Mutating a minibinder against a resolvase-like protein

The target is a resolvase-like protein from Amycolatopsis.

Target sequence: MADNSYPDLCDLRDRLATLPLPKLAASKPPAVYGYVRTAVFDMAYADGCTDLLRDWSQREGWRLGGVFRDLGVLGSVLERPGFTGLLDVLRLPDSTAALVLTNRHLSDSNSVAAHLTQTIRRTGATLRVLADVIEANGVCEP

Starting minibinder: MEEKYKKVYLEVLYKKNGDINVRLYTGNGTVMFELFINEDYDDEEIEQKFKIMEKRFKRFLKKLR

Predicted structure:
Amino acid sequence: MADNSYPDLCDLRDRLATLPLPKLAASKPPAVYGYVRTAVFDMAYADGCTDLLRDWSQREGWRLGGVFRDLGVLGSVLERPGFTGLLDVLRLPDSTAALVLTNRHLSDSNSVAAHLTQTIRRTGATLRVLADVIEANGVCEP
Amino acid sequence: MEEKYKKVYLEVLYKKNGDINVRLYTGNGTVMFELFINEDYDDEEIEQKFKIMEKRFKRFLKKLR
């Protein structure tokens, strides 16, 4: 699969391939849910984000239960139908985490992103950010 | 773009391999609810998630009124 139109997705995919594989998957792996937000209506980009979230989940051995999306929504906007749907499934007892590729999917504003992160955590789920996992695992070339 | 699109789609794709994809989304690609269901899900898990989808859909319908 060539994803030449979106360099940021290509970079994340290349970096994902360098992460250590988990040793063993659980017999019933935990359920996780993805979230994608874009400022512009770009279905191909959103589909690419979804594919990368799926690849990440497969590599980690997680059950990806769905990917919620808010397209054409600025990072400053708090009213997000996709995010609301994400919160609803995160309250389920088998749900463990929300996944985003970068914190920019929550918001470009650190304060709004922190607010949305806290909202996710209030459901009992954690937030996993692929870019942060890559940074923490890699050789840290700042 | 089409700011007057008021279409919402409920899509259920049932595959012969047992995979089921359920999606509630707008014509502009916002996904308000989605489930990827495979053979790993038991009946109780599926029913719980469909109940959430039903509540989301009913809430959406009330906003249209």

Every structure and every change in binding described here comes from computation, not from measurement.

Round 1. Is E34R in the binder affinity-enhancing, affinity-reducing or affinity-neutral?

Result: Strongly affinity-reducing, by prediction. The binder's Glu34, on its third strand, lies against target Gly66 and hydrogen-bonds to the backbone of target Val67. The mutant cannot be placed reliably, perhaps because arginine brings positive charge near target Arg69. The starting design remains the baseline.

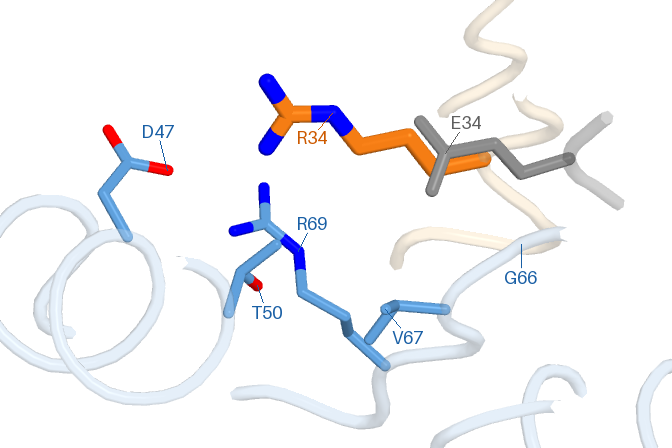
E34R near target Gly66, Val67 and Arg69, with the old side chain gray, the new one orange and target residues blue. Throughout, dashed lines are the polar contacts of just the one model drawn; the text counts only contacts that most of the models share.

Round 2. What effect does L35Y/K49M have on affinity?

Result: Predicted affinity decreases. Binder Leu35 only grazes target Gly65, while Lys49, on the binder's helix, rests on target Leu92 and forms a salt bridge with Asp94. Methionine cannot make that bridge, but with two mutations and an uncertain pose, neither can be singled out.

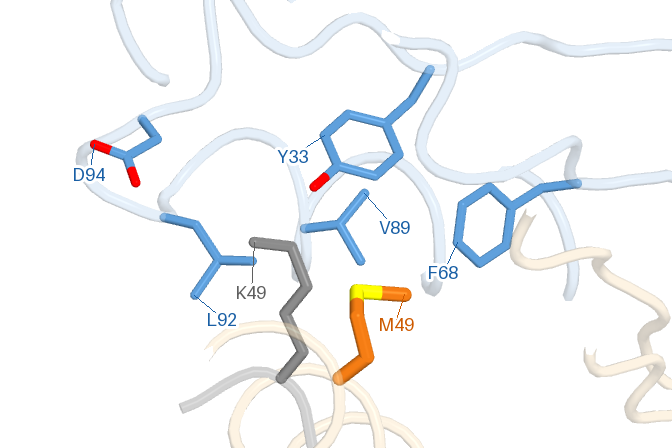
K49M with target Leu92 and Asp94.

Round 3. May I ask whether M32P/K49I weakens the binder's hold?

Result: Yes, the predicted hold is reduced. Binder Met32 touches target Pro81 from the third strand, where proline would remove a backbone hydrogen-bond donor, and isoleucine again gives up the charge of binder Lys49. Either could matter, and no dependable pose emerges.

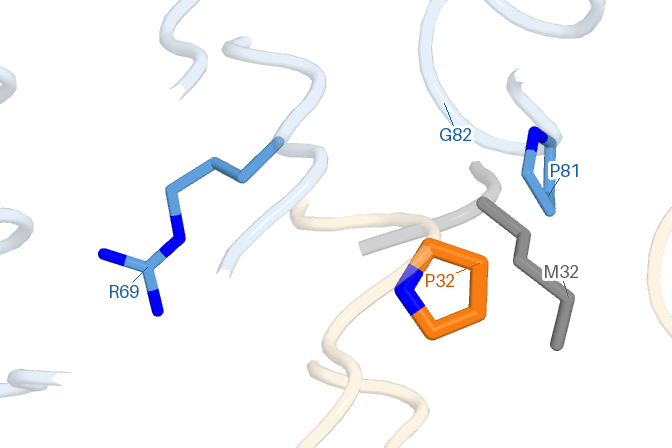
M32P with target Arg69 and Pro81.

Round 4. How would you categorise E34L?

Result: Affinity-reducing in the prediction, though less so than arginine, and the pose is doubtful. Leucine lacks the acidic group of binder Glu34 but adds no positive charge, which may explain the milder loss.

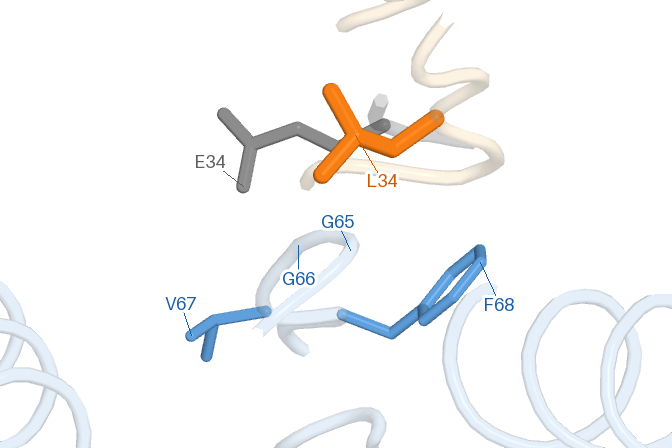
E34L with target Gly66 and Val67.

Round 5. How does I52L affect affinity?

Result: No discernible effect is predicted. From the binder's helix, Ile52 presses against target Asp88, Val89 and Leu92. Leucine keeps the two hydrophobic partners and loses only Asp88, suggesting that either side chain suits this patch. The baseline keeps isoleucine.

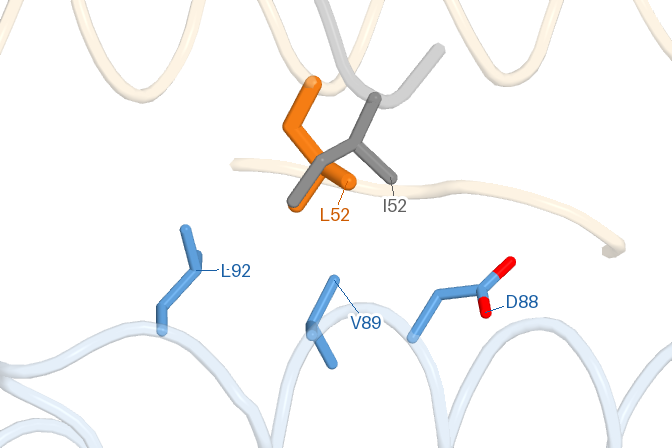
I52L with target Asp88, Val89 and Leu92.

Round 6. Does M32P/E34L loosen the hold?

Result: No, the predicted hold is essentially unaffected. The binder shifts, and its Pro32 and Leu34 make backbone hydrogen bonds with target Arg69 and Val67, respectively. Binder Asp19 gains a salt bridge to target Arg54, while binder Val31 loses Arg69 and Asn28 loses target Phe41. The rearrangement may offset what E34L costs alone. The baseline is unchanged.

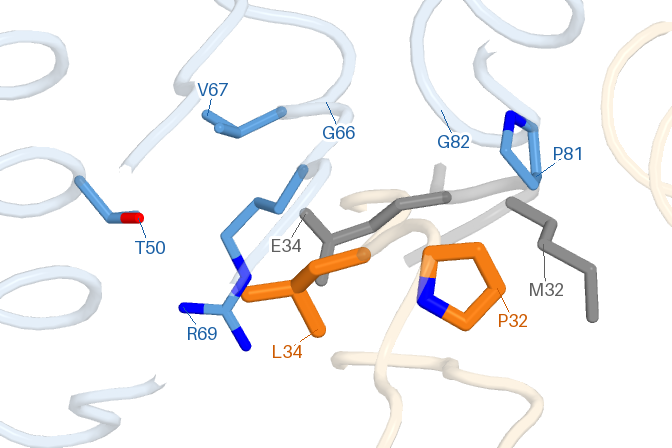
M32P/E34L with target Val67, Arg69 and Pro81.

Round 7. Is G29L enhancing, reducing or neutral for affinity?

Result: Affinity-reducing, as computed, with no trustworthy pose. Gly29 sits in a binder loop, just brushing target Met43, Arg69 and Leu71. The loop may need glycine's backbone freedom, or there may be no room for leucine.

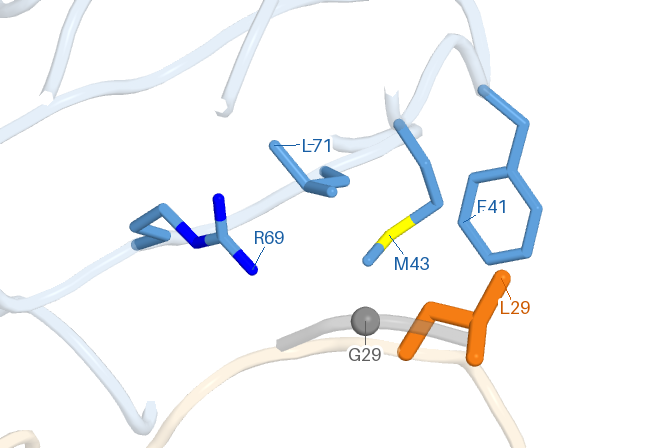
G29L with target Met43, Arg69 and Leu71.

Round 8. What does E45Y do to affinity?

Result: Predicted affinity decreases. Glu45, on the binder's helix, forms salt bridges with target Lys28 and Arg63, though it also lies near the like-charged Asp94. The mutant's placement is uncertain, but losing both bridges plausibly outweighs any relief from repulsion.

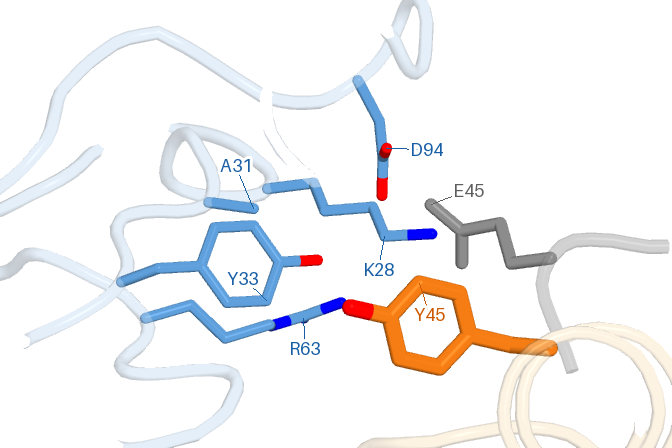
E45Y with target Lys28, Arg63 and Asp94.

Round 9. Would you expect E34L/D40Y to reduce the hold?

Result: Yes, the modelled hold is reduced, and the pose is unresolved. Binder Glu34 is replaced again, along with the loop residue Asp40, which leans on target Arg63. Since E34L alone gives a comparable loss, we learn little about tyrosine here.

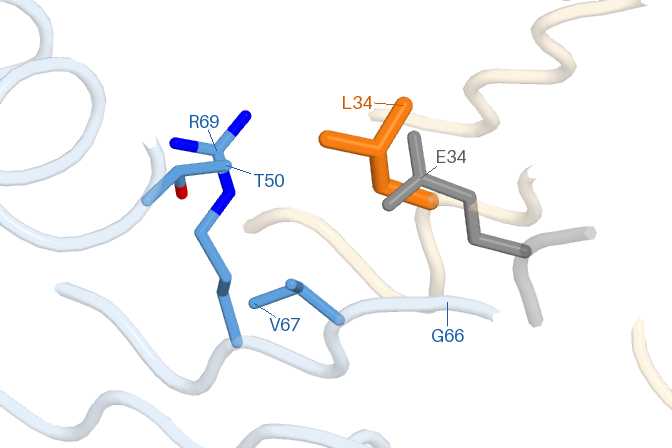
E34L with target Thr50, Val67 and Arg69.

Round 10. Which category fits F36W/Y41L?

Result: It is predicted to be affinity-reducing. Binder Phe36 covers target Leu64 through Val67 and makes a backbone hydrogen bond with Gly65, while Tyr41, in a binder loop, skims target Arg63 and Gly65. Without a reliable pose, we cannot tell whether the larger ring or the lost tyrosine is responsible.

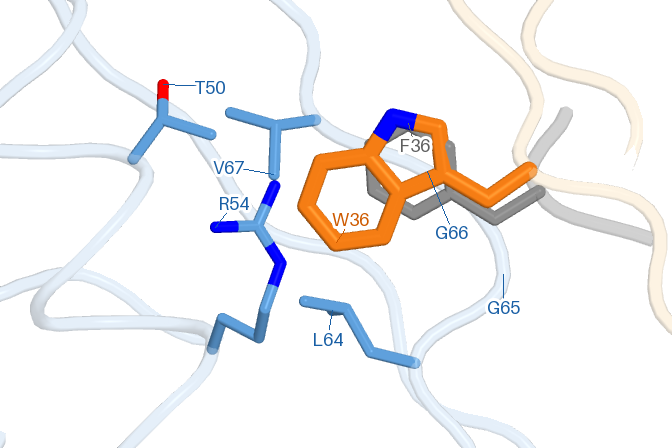
F36W with target Leu64, Gly65, Gly66 and Val67.

Round 11. What is the effect of E34K on affinity?

Result: Predicted affinity falls steeply, and the binder finds no convincing placement. Both positive replacements for binder Glu34 fare worse than neutral leucine, which supports the inference that target Arg69 repels them.

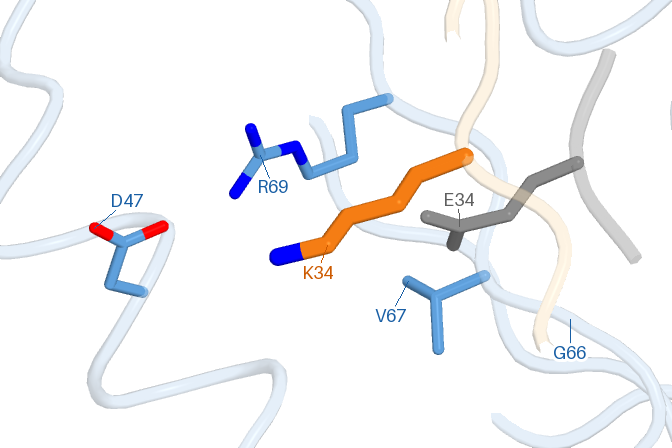
E34K with target Asp47, Val67 and Arg69.

Round 12. Does F36Q/Q48M weaken the binder's grip?

Result: No, the predicted grip becomes much firmer. Binder Gln36 keeps the backbone bond and contact with target Gly65 but gives up the rest of phenylalanine's packing. On the binder's helix, Gln48 hardly reaches target Leu92, whereas Met48 settles against target Pro93, a reasonable partner for a nonpolar side chain.

Elsewhere, binder Leu35 meets target Tyr33, and binder Asp40 replaces Glu45 in the salt bridge to target Arg63. Binder Glu45 also escapes target Asp94, while binder Asp42 loses its bridge to target Lys28. The credit cannot be divided between the mutations, and both enter the baseline.

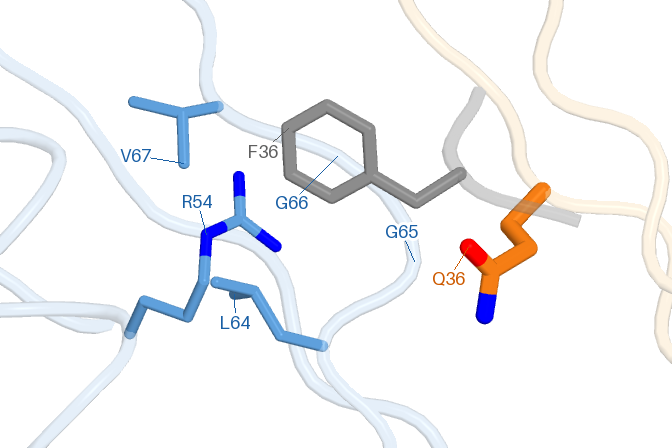
F36Q with target Leu64, Gly65, Gly66 and Val67.

Round 13. How should V31I/Q36W be categorised?

Result: Strongly affinity-reducing, by prediction. Val31, in a binder loop, nestles against target Phe68 and Arg69 and bonds to the latter's backbone, while binder Gln36 bonds to target Gly65. Added bulk could disturb either anchor, but no credible pose shows which.

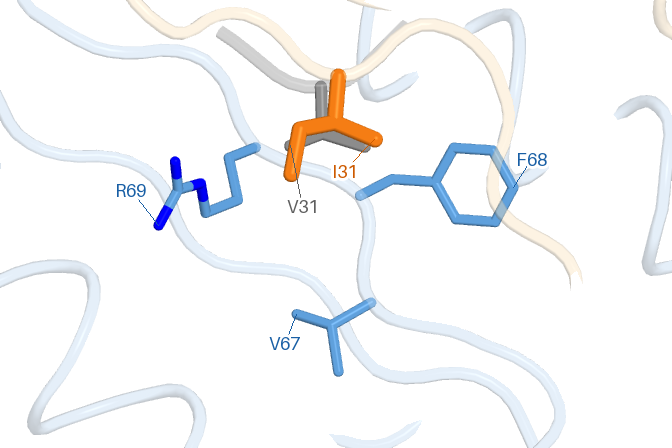
V31I with target Val67, Phe68 and Arg69.

Round 14. What happens to affinity with D40E/Y41R?

Result: Predicted affinity drops sharply, and the pose is uncertain. In the baseline, binder Asp40 pairs with target Arg63, and binder Tyr41 rests on target Lys28 and hydrogen-bonds to Asp94. Glutamate keeps the charge but lengthens the reach, and arginine puts positive charge near target Lys28 and Arg63. Either might upset this loop.

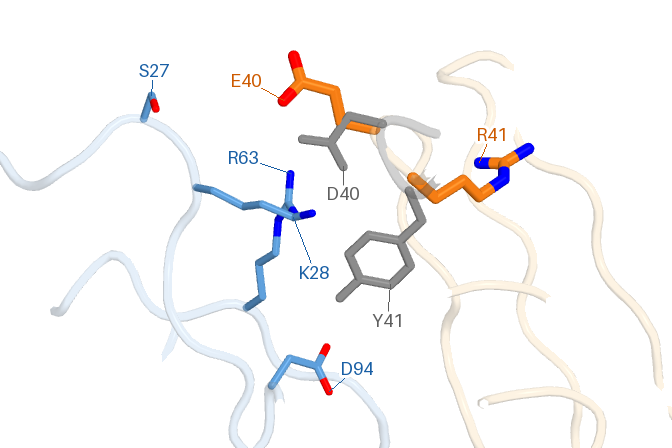
D40E/Y41R laid onto the earlier design's pose, with target Lys28, Arg63 and Asp94.

Round 15. May I ask whether L35F/Q36W reduces the hold?

Result: No, the predicted hold becomes firmer. The pose shifts, and binder Trp36 trades glutamine's bond to target Gly65 for broad packing on target Thr50, Arg54, Leu64 and Val67. Binder Phe35 leaves leucine's contact with target Tyr33 and only brushes Gly65 and Gly66. Binder Asp19 and Arg23 gain salt bridges with target Arg54 and Asp47, respectively, though some packing on target Phe41, Phe68 and Pro81 is lost.

Tryptophan at this position also appears in two losing pairs, so its value seems to depend on its neighbours and the pose. Both mutations join the baseline.

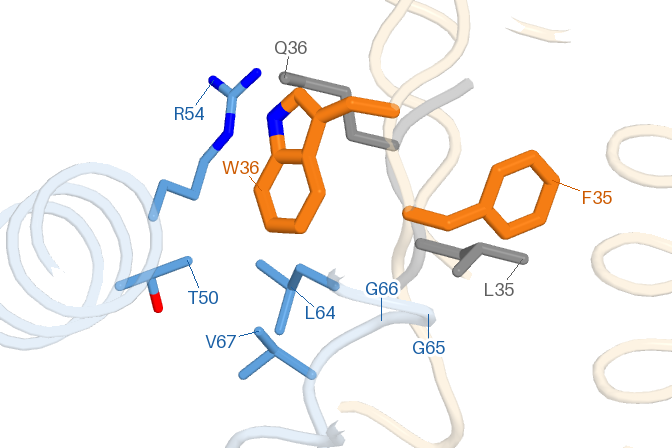
L35F/Q36W with target Thr50, Arg54, Leu64 and Val67, the old binder laid onto the new pose.

Round 16. Is R59Y affinity-enhancing, affinity-reducing or affinity-neutral?

Result: Strongly affinity-enhancing, as predicted. Arg59, on the binder's helix, forms a salt bridge with target Asp88. Tyrosine instead lies against target Pro81, and aromatic rings often pack well on proline, which may be worth more than the bridge. Binder Thr30 and Val31 also gain contacts with target Phe41 and Met43, and the backbone bond to target Arg69 passes from binder Val31 to Met32. The mutation is kept.

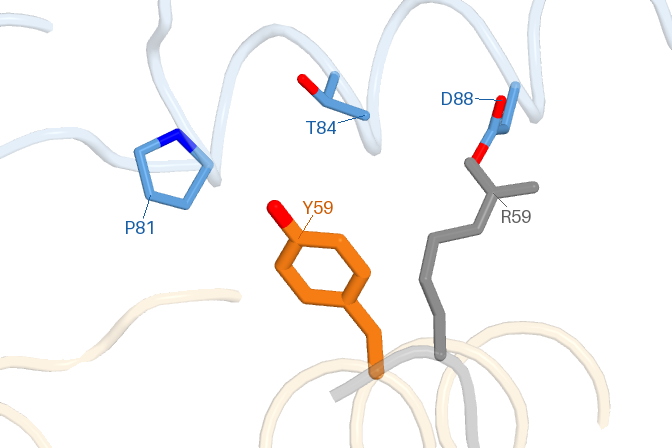
R59Y with target Pro81, Thr84 and Asp88.

The best design overall carries L35F/F36W/Q48M/R59Y. It is predicted to bind far better than the start, with a confidently modelled interface.

Final sequence: MEEKYKKVYLEVLYKKNGDINVRLYTGNGTVMFEFWINEDYDDEEIEMKFKIMEKRFKYFLKKLR

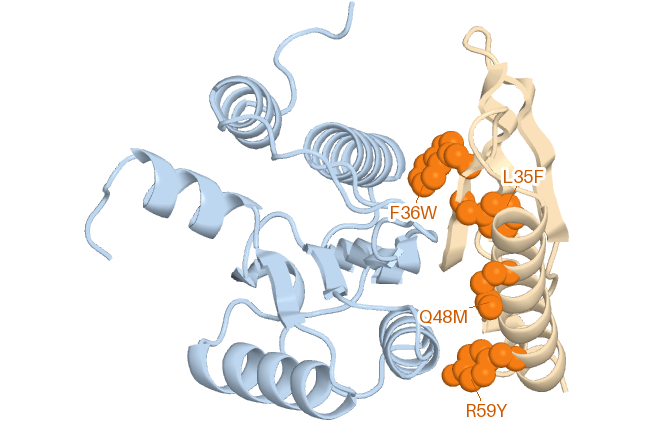
The final complex, with the target pale blue, the binder pale orange and side chains that differ from the start as orange spheres.

What, then, does this target want? The predictions favor a binder strand running along the target's own, with backbone hydrogen bonds from binder Met32 to target Arg69 and from binder Glu34 to target Val67. They favor an acid at binder position 34, which ends up in a salt bridge with Arg69. Binder Phe33 covers target Gly66 through Phe68, and Trp36, introduced alongside Phe35, spans target Thr50, Arg54, Leu64 and Val67.

On the binder's helix, they favor an aliphatic side chain at position 52 for target Val89 and Leu92, and tyrosine at 59, joining binder Phe60 on target Pro81. Complementary charges complete the interface, with binder Asp19, Arg23 and Glu45 meeting target Arg54, Asp47 and Arg63, respectively. Binder Met48 arrives in a favorable pair but makes no notable final contact.

The predictions argue most clearly against positive charge at binder position 34, and also against leucine at 29 and tyrosine at 45. Changes to binder Val31, Asp40, Tyr41 and Lys49 deserve caution, though they lose only in pairs, where the cause stays uncertain.